Tuning a minibinder against a bacterial cupin protein

The target is an (S)-ureidoglycine aminohydrolase cupin domain-containing protein from Actinomycetota, and the sequence used here may be a single domain of it. The binding site spreads across strands, loops and short helical stretches, and it mixes many acidic side chains with some aromatic and small nonpolar ones.

Target sequence: MTGWKALAPGVPVDLSALPLDQDHEAVPDGQLGSPGTTTAARPLGSAAGLDEAGVWEMSVGVMTDTEADELFLVVAGEGTVEFLDPDLPAAELRPGTLMRLAQGMQTRWTVRRPLRKLYLA

The binder is a 69-residue minibinder with three helices. Starting sequence: DEDLTEEQLERRVRMIRFIILNNQNPPYKHRILIRRVKNPRYRAELQALFERVEAERQARLAARRARAQ

Computed backbone of the complex, before any changes:
Amino acid sequence: MTGWKALAPGVPVDLSALPLDQDHEAVPDGQLGSPGTTTAARPLGSAAGLDEAGVWEMSVGVMTDTEADELFLVVAGEGTVEFLDPDLPAAELRPGTLMRLAQGMQTRWTVRRPLRKLYLA
Amino acid sequence: DEDLTEEQLERRVRMIRFIILNNQNPPYKHRILIRRVKNPRYRAELQALFERVEAERQARLAARRARAQ
Repeated sequence: MTGWKALAPGVPVDLSALPLDQDHEAVPDGQLGSPGTTTAARPLGSAAGLDEAGVWEMSVGVMTDTEADELFLVVAGEGTVEFLDPDLPAAELRPGTLMRLAQGMQTRWTVRRPLRKLYLA
Repeated sequence: DEDLTEEQLERRVRMIRFIILNNQNPPYKHRILIRRVKNPRYRAELQALFERVEAERQARLAARRARAQ
């Protein structure tokens, strides 16, 4: 993967400490973001069996999303994810929360403390 | 998409195109969505669209960062 530079074998990455403040962008209008809501994402690399691993962060706020296939682990922050389609119970998000998202799920994210997740796809 | 009919595949491609054009999620999700389209012509078309949209986004971010200096 050209452009991916953070994951070398044997070299640790502290996901909670990565500075992402300059990577944040406003949520596009189609995602119905609350005022001031931003997200950031940074690809970190790949490994055998994964096409991409990276970090994603959402500011305090609310937005909707259309999901792709991924596995994520929350490393910092606090919030909930609601499932608008399919109809599934809402889930609390906190450090240690592991969840699989499937392509096409319609979700609503409510973040109360800036939420950072490792994504694996 | 191995089990998709032509109509189902076309609908999926239209959905992904709409998501990319409206910038509805972070670029990493666009990459995942495109990667899962196995039809090579559709995948190449979506990839080219993604690259054009991503280049425009990066140019806007660079301009914004320059103004903040």

Every structure described here is a computed model, and every outcome is a prediction drawn from such models rather than a measurement.

At the start, the binder's second helix lies across the site. Its Tyr28, Ile32 and Leu33 supply nonpolar contact, while Lys29, Arg31, Arg35 and Arg36 pair with acidic target residues. The first helix and the loop after it reach target Thr66 and Pro28, and the third helix meets target Glu25. Each trial makes one or two mutations in the binder and is compared with the running best, which is initially the starting design.

Trial 1. What does Leu61→Tyr do in the third helix?

Result: Predicted affinity is about the same. The leucine rests against target Glu25, whereas the tyrosine hydrogen-bonds to the backbone of target Gln22. Binder Arg65 also gains a hydrogen bond to that glutamine, and binder Gln24 meets target Gln31. The rearrangement brings no net benefit, and the starting design stays.

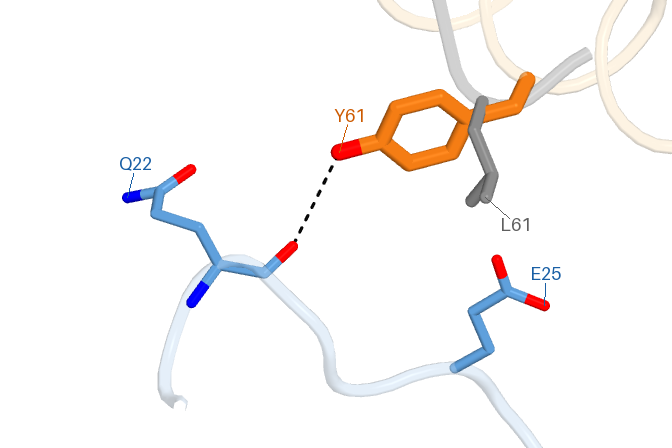
Leu61→Tyr near target Gln22 and Glu25, with the old side chain in gray, the new one in orange and target residues in blue. Here and below, any dashes link polar atoms that lie close in one sampled model; the description keeps to bonds found in a majority of the models.

Trial 2. How does Gln58→Ala, in the same helix, fare?

Result: Predicted affinity holds steady. Neither side chain keeps up a contact with the target, so shortening this one probably costs the interface little. The mutation is not kept.

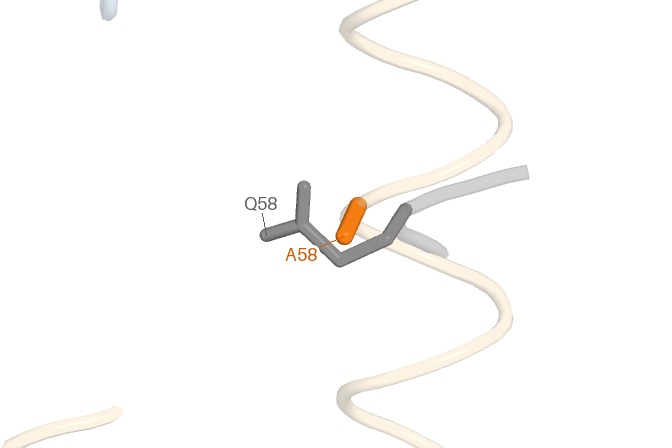
Gln58→Ala, with no target residue close enough to draw.

Trial 3. What happens with Lys29→Tyr in the second helix?

Result: Predicted affinity decreases sharply. The lysine forms salt bridges with target Asp65 and Glu67 and lies against target Ala68, although it also sits near the like charge of target Lys117. With tyrosine, the binder cannot be placed reliably, so there are no new contacts to read. Losing a positive charge between acidic neighbors is a plausible cause, and Lys29 stays.

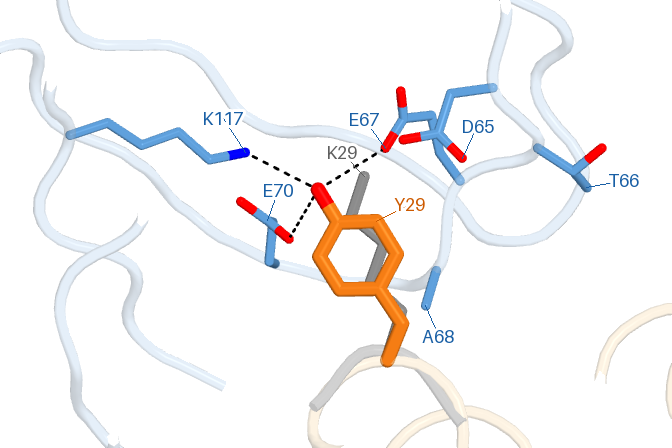
Lys29→Tyr among target Asp65, Glu67, Ala68 and Lys117.

Trial 4. What comes of Arg12→Trp + Arg65→Lys, in the first and third helices?

Result: There is no appreciable change in predicted affinity. Binder Arg12 only grazes target Gln103, and the broad tryptophan ring makes fuller contact with it. At binder position 65, an arginine with no lasting partner becomes a lysine that just brushes target Gln22. Neither mutation is carried forward.

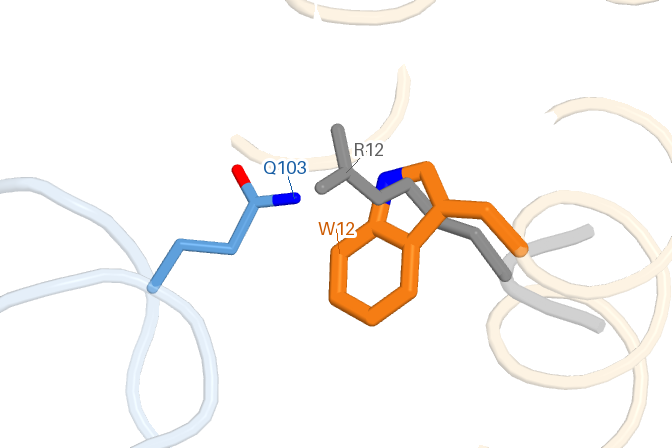
Arg12→Trp beside target Gln103.

Trial 5. How does the design respond to Lys29→Glu?

Result: A large decrease in predicted affinity follows. This variant has no dependable modelled position on the target, so the explanation rests on chemistry. A negative side chain replaces the positive partner of target Asp65 and Glu67, probably turning attraction into repulsion. Nearby target Lys117 does not appear to compensate, and the binder keeps its lysine.

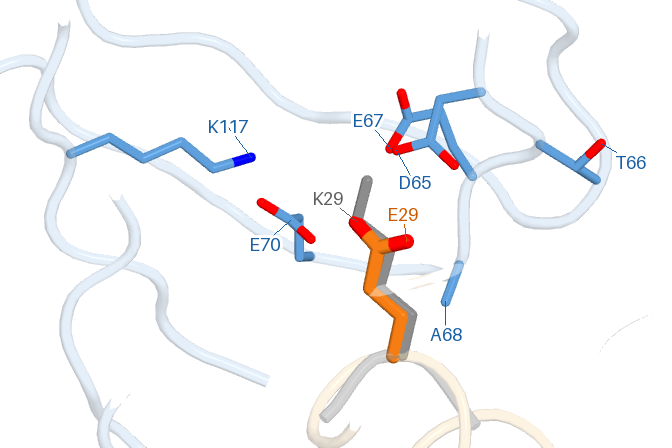
Lys29→Glu near target Asp65, Glu67, Glu70 and Lys117.

Trial 6. What about Asn25→Gly, in the loop between the first two helices?

Result: Predicted affinity increases. The asparagine hydrogen-bonds to the backbone of target Thr66, while the glycine uses its own backbone to bond with target Gln31. Glycine can adopt backbone angles that are difficult for most residues, which may let the loop settle more comfortably against the target. The Gly25 design becomes the running best.

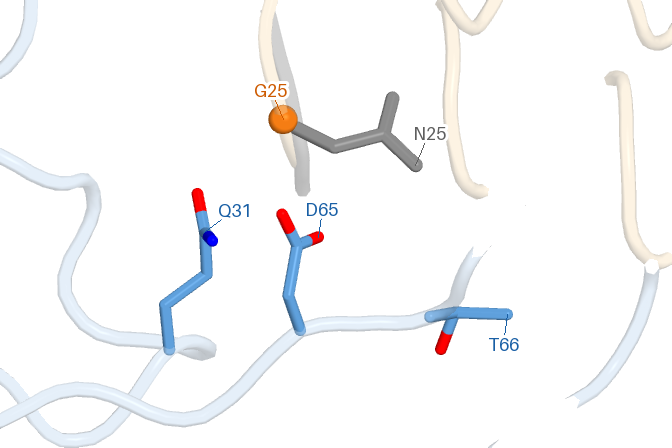
Asn25→Gly with target Gln31, Asp65 and Thr66.

Trial 7. What is the effect of Leu61→Ile?

Result: Predicted affinity stays level. Both isomers lie against target Glu25, and binder Arg65 picks up contact with target Gln22. The position of the branch in this nonpolar side chain seems to matter little, and Leu61 remains.

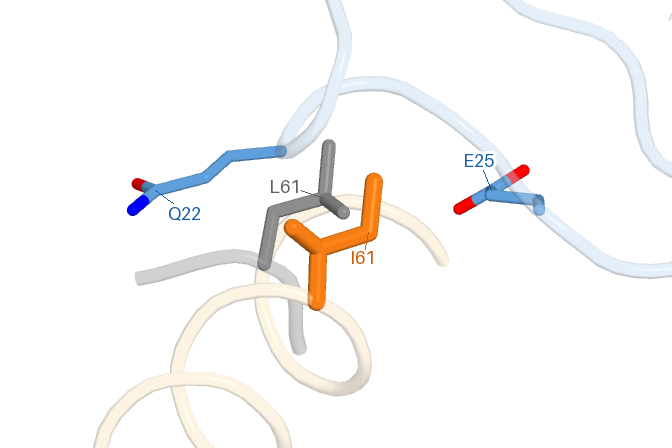
Leu61→Ile near target Gln22 and Glu25.

Trial 8. Where does Glu54→Asp + Arg65→Asn, both in the third helix, take the design?

Result: The pair increases predicted affinity. Binder position 54 has no lasting target contact with either side chain. At position 65, the arginine only skims target Gln22, but the shorter asparagine nestles against it and hydrogen-bonds to its backbone. Binder Gln24 also gains contact with target Gln31.

The contacts make Asn65 the likelier contributor, since a compact amide suits an exposed stretch of backbone, but this trial cannot separate the mutations. Both join Gly25 in the running best.

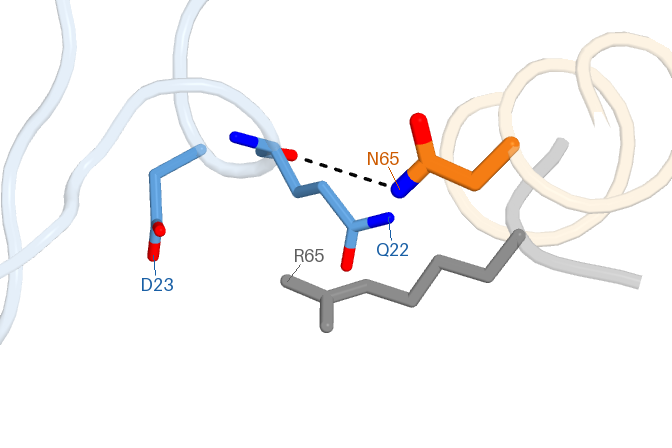
Arg65→Asn beside target Gln22 and Asp23.

Trial 9. What follows from Lys29→His + Leu61→Asn?

Result: Predicted affinity decreases. The histidine touches target Glu67 and Ala68, but it is shorter than lysine and usually neutral, and the salt bridges disappear. Binder Asn61 keeps contact with target Glu25 and adds a hydrogen bond to it.

Elsewhere, binder Ile19 loses target Thr66, and binder Arg64 loses its bond to the backbone of target Gln22, although binder Asn65 gains a hydrogen bond to that residue. The missing charge fits the earlier results at position 29, but either mutation could contribute. Both are dropped.

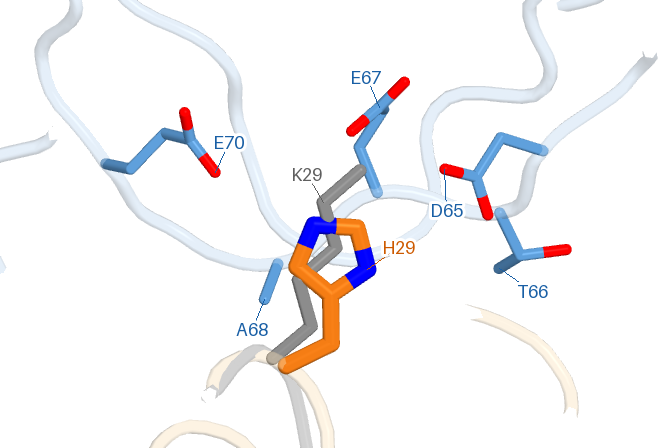
Lys29→His among target Asp65, Glu67, Ala68 and Glu70.

Trial 10. How does Arg31→Ala play out in the second helix?

Result: The mutation decreases predicted affinity. The arginine forms a salt bridge with target Glu52, whereas alanine, short and uncharged, holds no contact with the target. That charge pair appears to be a useful part of the interface, and Arg31 is retained.

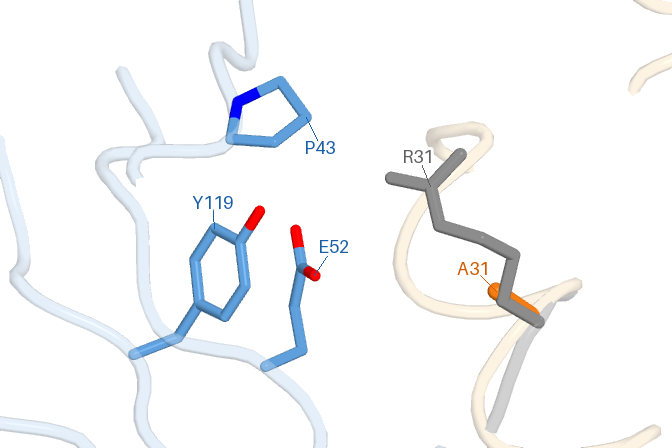
Arg31→Ala with target Pro43, Glu52 and Tyr119.

Trial 11. What does Asn22→Arg do in the first helix?

Result: Predicted affinity is essentially unchanged. Either side chain makes only glancing contact with target Pro28, while binder Arg36 sits more closely against target Asp69 in the variant. The added positive charge finds no acidic partner, which may be why it brings nothing. The running best stands.

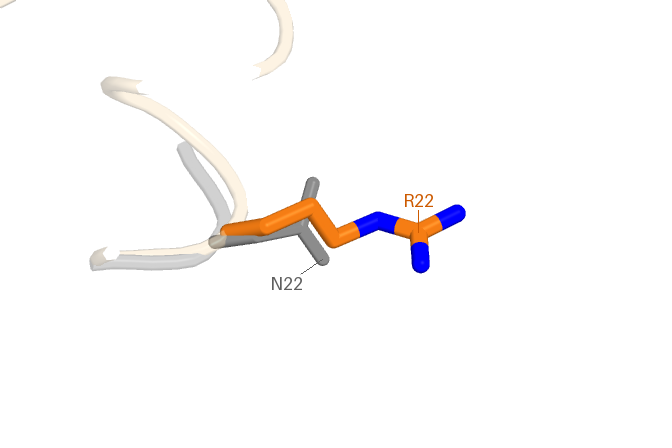
Asn22→Arg, with no target residue near enough to be shown.

Trial 12. What happens when Gln24→Ser + Asn65→Arg alters the loop and the third helix together?

Result: There is a decrease in predicted affinity. Binder Gln24 rests against target Gln31, but the smaller serine scarcely reaches that residue or target Asp65. Binder Arg65 stays against target Gln22 and forms a salt bridge with target Asp23, yet lacks the asparagine's backbone hydrogen bond. Either loss may matter, and the new salt bridge does not make up the difference. Neither mutation is kept.

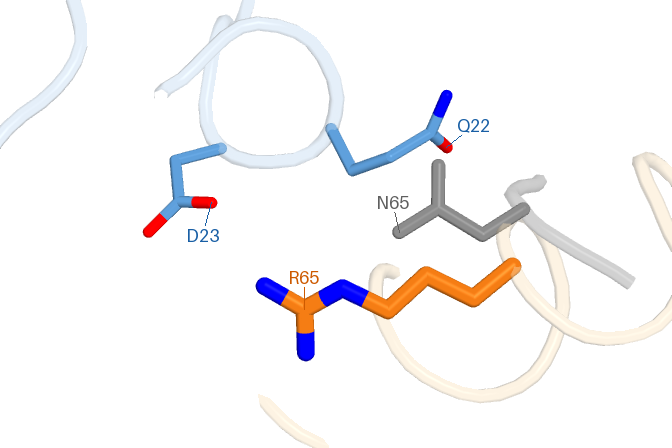
Asn65→Arg beside target Gln22 and Asp23.

Trial 13. How does the loop mutation Pro26→Ala fare?

Result: Predicted affinity hardly moves. The proline ring sits against target Trp56, while alanine only brushes that residue and target Ala41. Binder Gln24 also loses contact with target Gln31, as does binder Lys29 with target Ala68. The contacts do not explain why these losses cost so little. Pro26 stays.

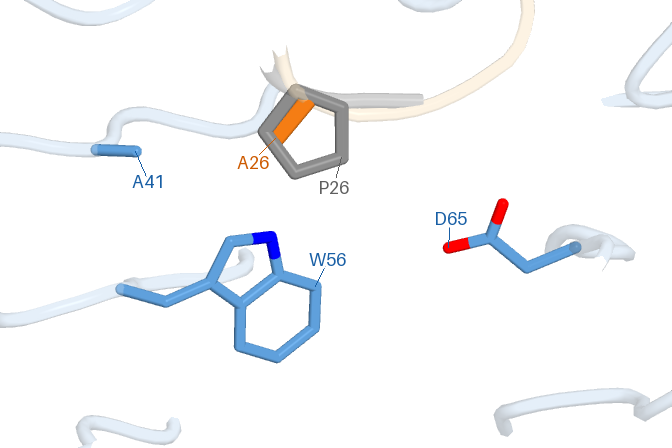
Pro26→Ala near target Ala41, Trp56 and Asp65.

Trial 14. What comes of Ile19→Leu in the first helix?

Result: An increase in predicted affinity follows. Both side chains lie against target Thr66, but with leucine, binder Arg12 gains contact with target Gln103 and binder Gln24 with target Gly30. Leucine branches farther from the backbone and generally suits a helix better, so it may help this helix and the adjoining loop seat themselves. Leu19 enters the running best.

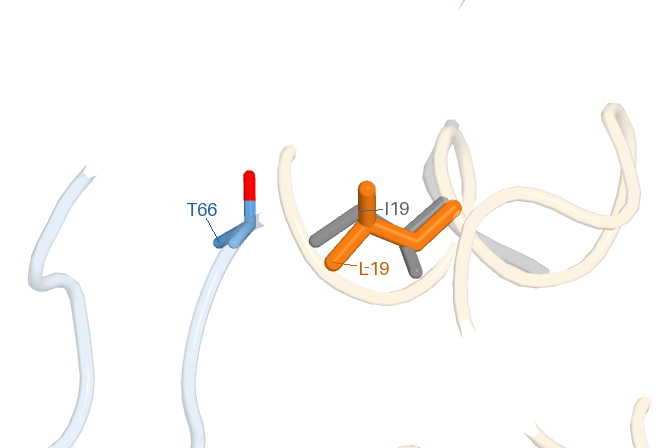
Ile19→Leu beside target Thr66.

Trial 15. What is the effect of Lys29→Phe?

Result: Predicted affinity decreases steeply. The ring lies against target Glu67 and Ala68 but cannot form the lysine's salt bridges with target Asp65 and Glu67. Binder Arg12 and Leu19 also lose their contacts with target Gln103 and Thr66, respectively. Nonpolar bulk seems a poor substitute for positive charge in this acidic spot, and the mutation is discarded.

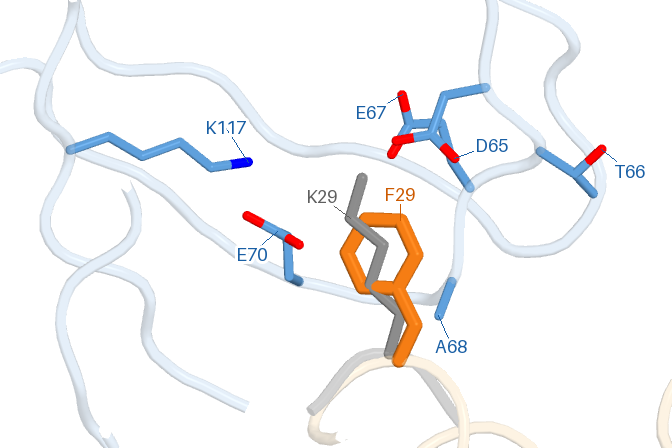
Lys29→Phe among target Asp65, Thr66, Glu67 and Ala68.

Trial 16. What about Arg64→Leu, late in the third helix?

Result: This mutation decreases predicted affinity. The arginine hydrogen-bonds to the backbone of target Gln22 and His24. A leucine side chain cannot donate such bonds and finds no stable contact, and neighboring binder Asn65 loses its own bond to the backbone of target Gln22. Arg64 probably helps hold this end of the helix in place, and it stays.

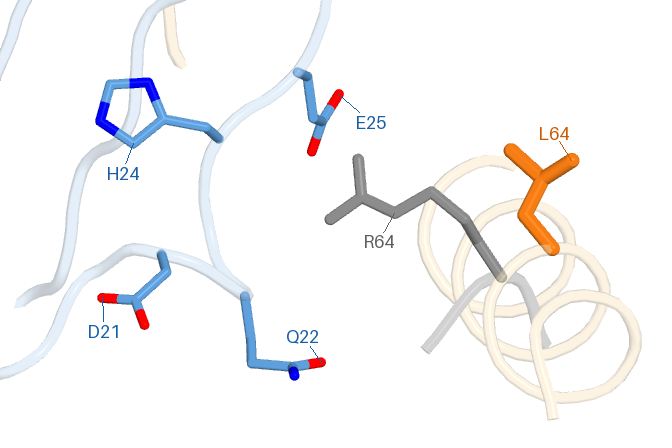
Arg64→Leu with target Asp21, Gln22, His24 and Glu25.

Trial 17. How does the design respond to Leu33→Val + Arg36→Lys in the second helix?

Result: Predicted affinity remains much the same. Valine keeps the leucine's contacts with target Ala68 and Gln103. Lysine keeps the salt bridge to target Asp69, though without the arginine's close fit. Binder Arg12 and Gln24 slip away from target Gln103 and Gln31, respectively. Preserving the chemical character of both positions may be enough, but the pair is not adopted.

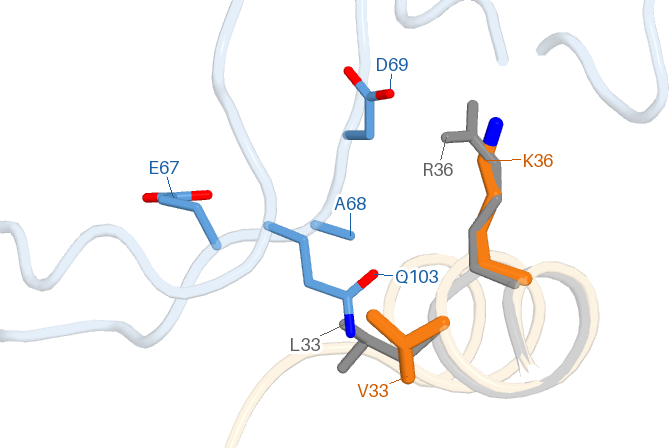
Leu33→Val + Arg36→Lys near target Glu67, Ala68, Asp69 and Gln103.

Trial 18. What does Gln24→Ser + Pro27→Ala do where the loop meets the second helix?

Result: No real shift in predicted affinity appears. The glutamine lies against target Gly30 and Gln31, while serine only grazes the latter. Binder position 27 has no lasting target contact in either form. Tolerance of Ser24 here suggests that Asn65→Arg drives the decrease in trial 12, although the backgrounds differ and neither trial isolates a mutation. The running best is unchanged.

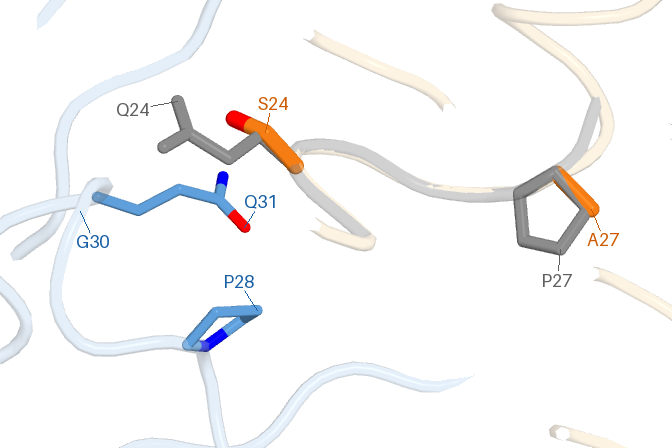
Gln24→Ser + Pro27→Ala with target Pro28, Gly30 and Gln31.

Trial 19. What follows from Asn22→Trp + Arg35→Ser, in the first and second helices?

Result: Predicted affinity is about even. Tryptophan, like asparagine, only skims target Pro28. Serine gives up the arginine's salt bridge and close contact with target Asp51. Meanwhile, binder Asn23 meets target Pro28, and binder Gln24 trades its snug contact with target Gln31 for a hydrogen bond to that residue's backbone. The salt bridge may be dispensable, or the loop changes may offset its loss. Neither mutation is kept.

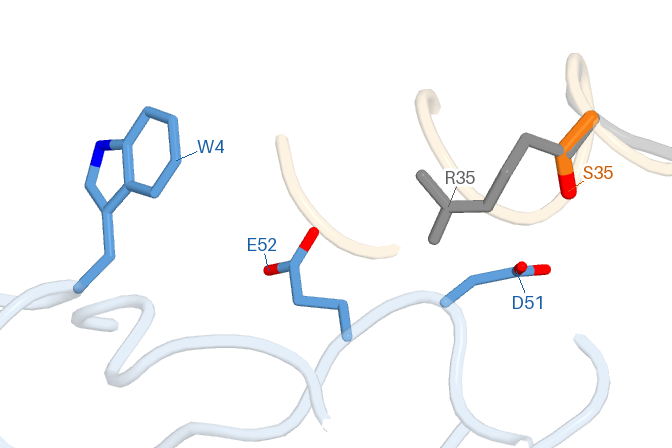
Arg35→Ser near target Trp4, Asp51 and Glu52.

The best design overall is the one from trial 14, carrying Ile19→Leu + Asn25→Gly + Glu54→Asp + Arg65→Asn. Its predicted affinity shows a large increase over the start, and its interface is modelled with confidence.

Final sequence: DEDLTEEQLERRVRMIRFLILNNQGPPYKHRILIRRVKNPRYRAELQALFERVDAERQARLAARNARAQ

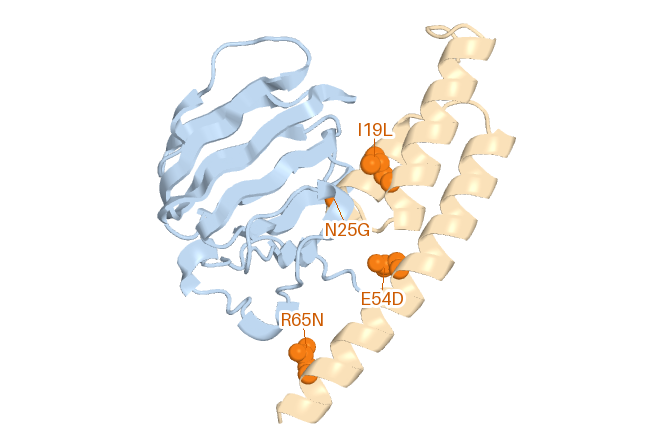
The whole final complex, with the target in pale blue, the binder in pale orange and the side chains that differ from the start as orange spheres.

Against this target, the predictions favor a second helix that places positive charges directly beside acidic partners. Binder Lys29, paired with target Asp65 and Glu67, is the most sensitive position tried, and binder Arg31 is favored opposite target Glu52. Binder Tyr28 lies against target Ala41, Trp56 and Tyr119 and hydrogen-bonds to target Glu70 and Lys117, while binder Ile32 covers target Ala68, Asp69 and Ala121. Both look central, though no trial tests them. In paired mutations, the binder tolerates valine at 33, lysine at 36 and serine at 35.

Around that helix, the predictions favor leucine at binder position 19, against target Thr66, and glycine at 25, where the loop backbone meets target Gln31. In the third helix they favor hydrogen-bond donors facing the target backbone around Gln22 and His24: Arg64 and probably Asn65, whose gain comes together with Asp54. Binder position 61 accepts leucine, isoleucine or tyrosine about equally.

The predictions argue against acidic or aromatic residues at binder position 29, against trimming Arg31 to alanine, and against a nonpolar leucine in place of Arg64. They show no reward for extra charge or bulk at the fringe, such as at position 22, where the side chain has no close partner on the target.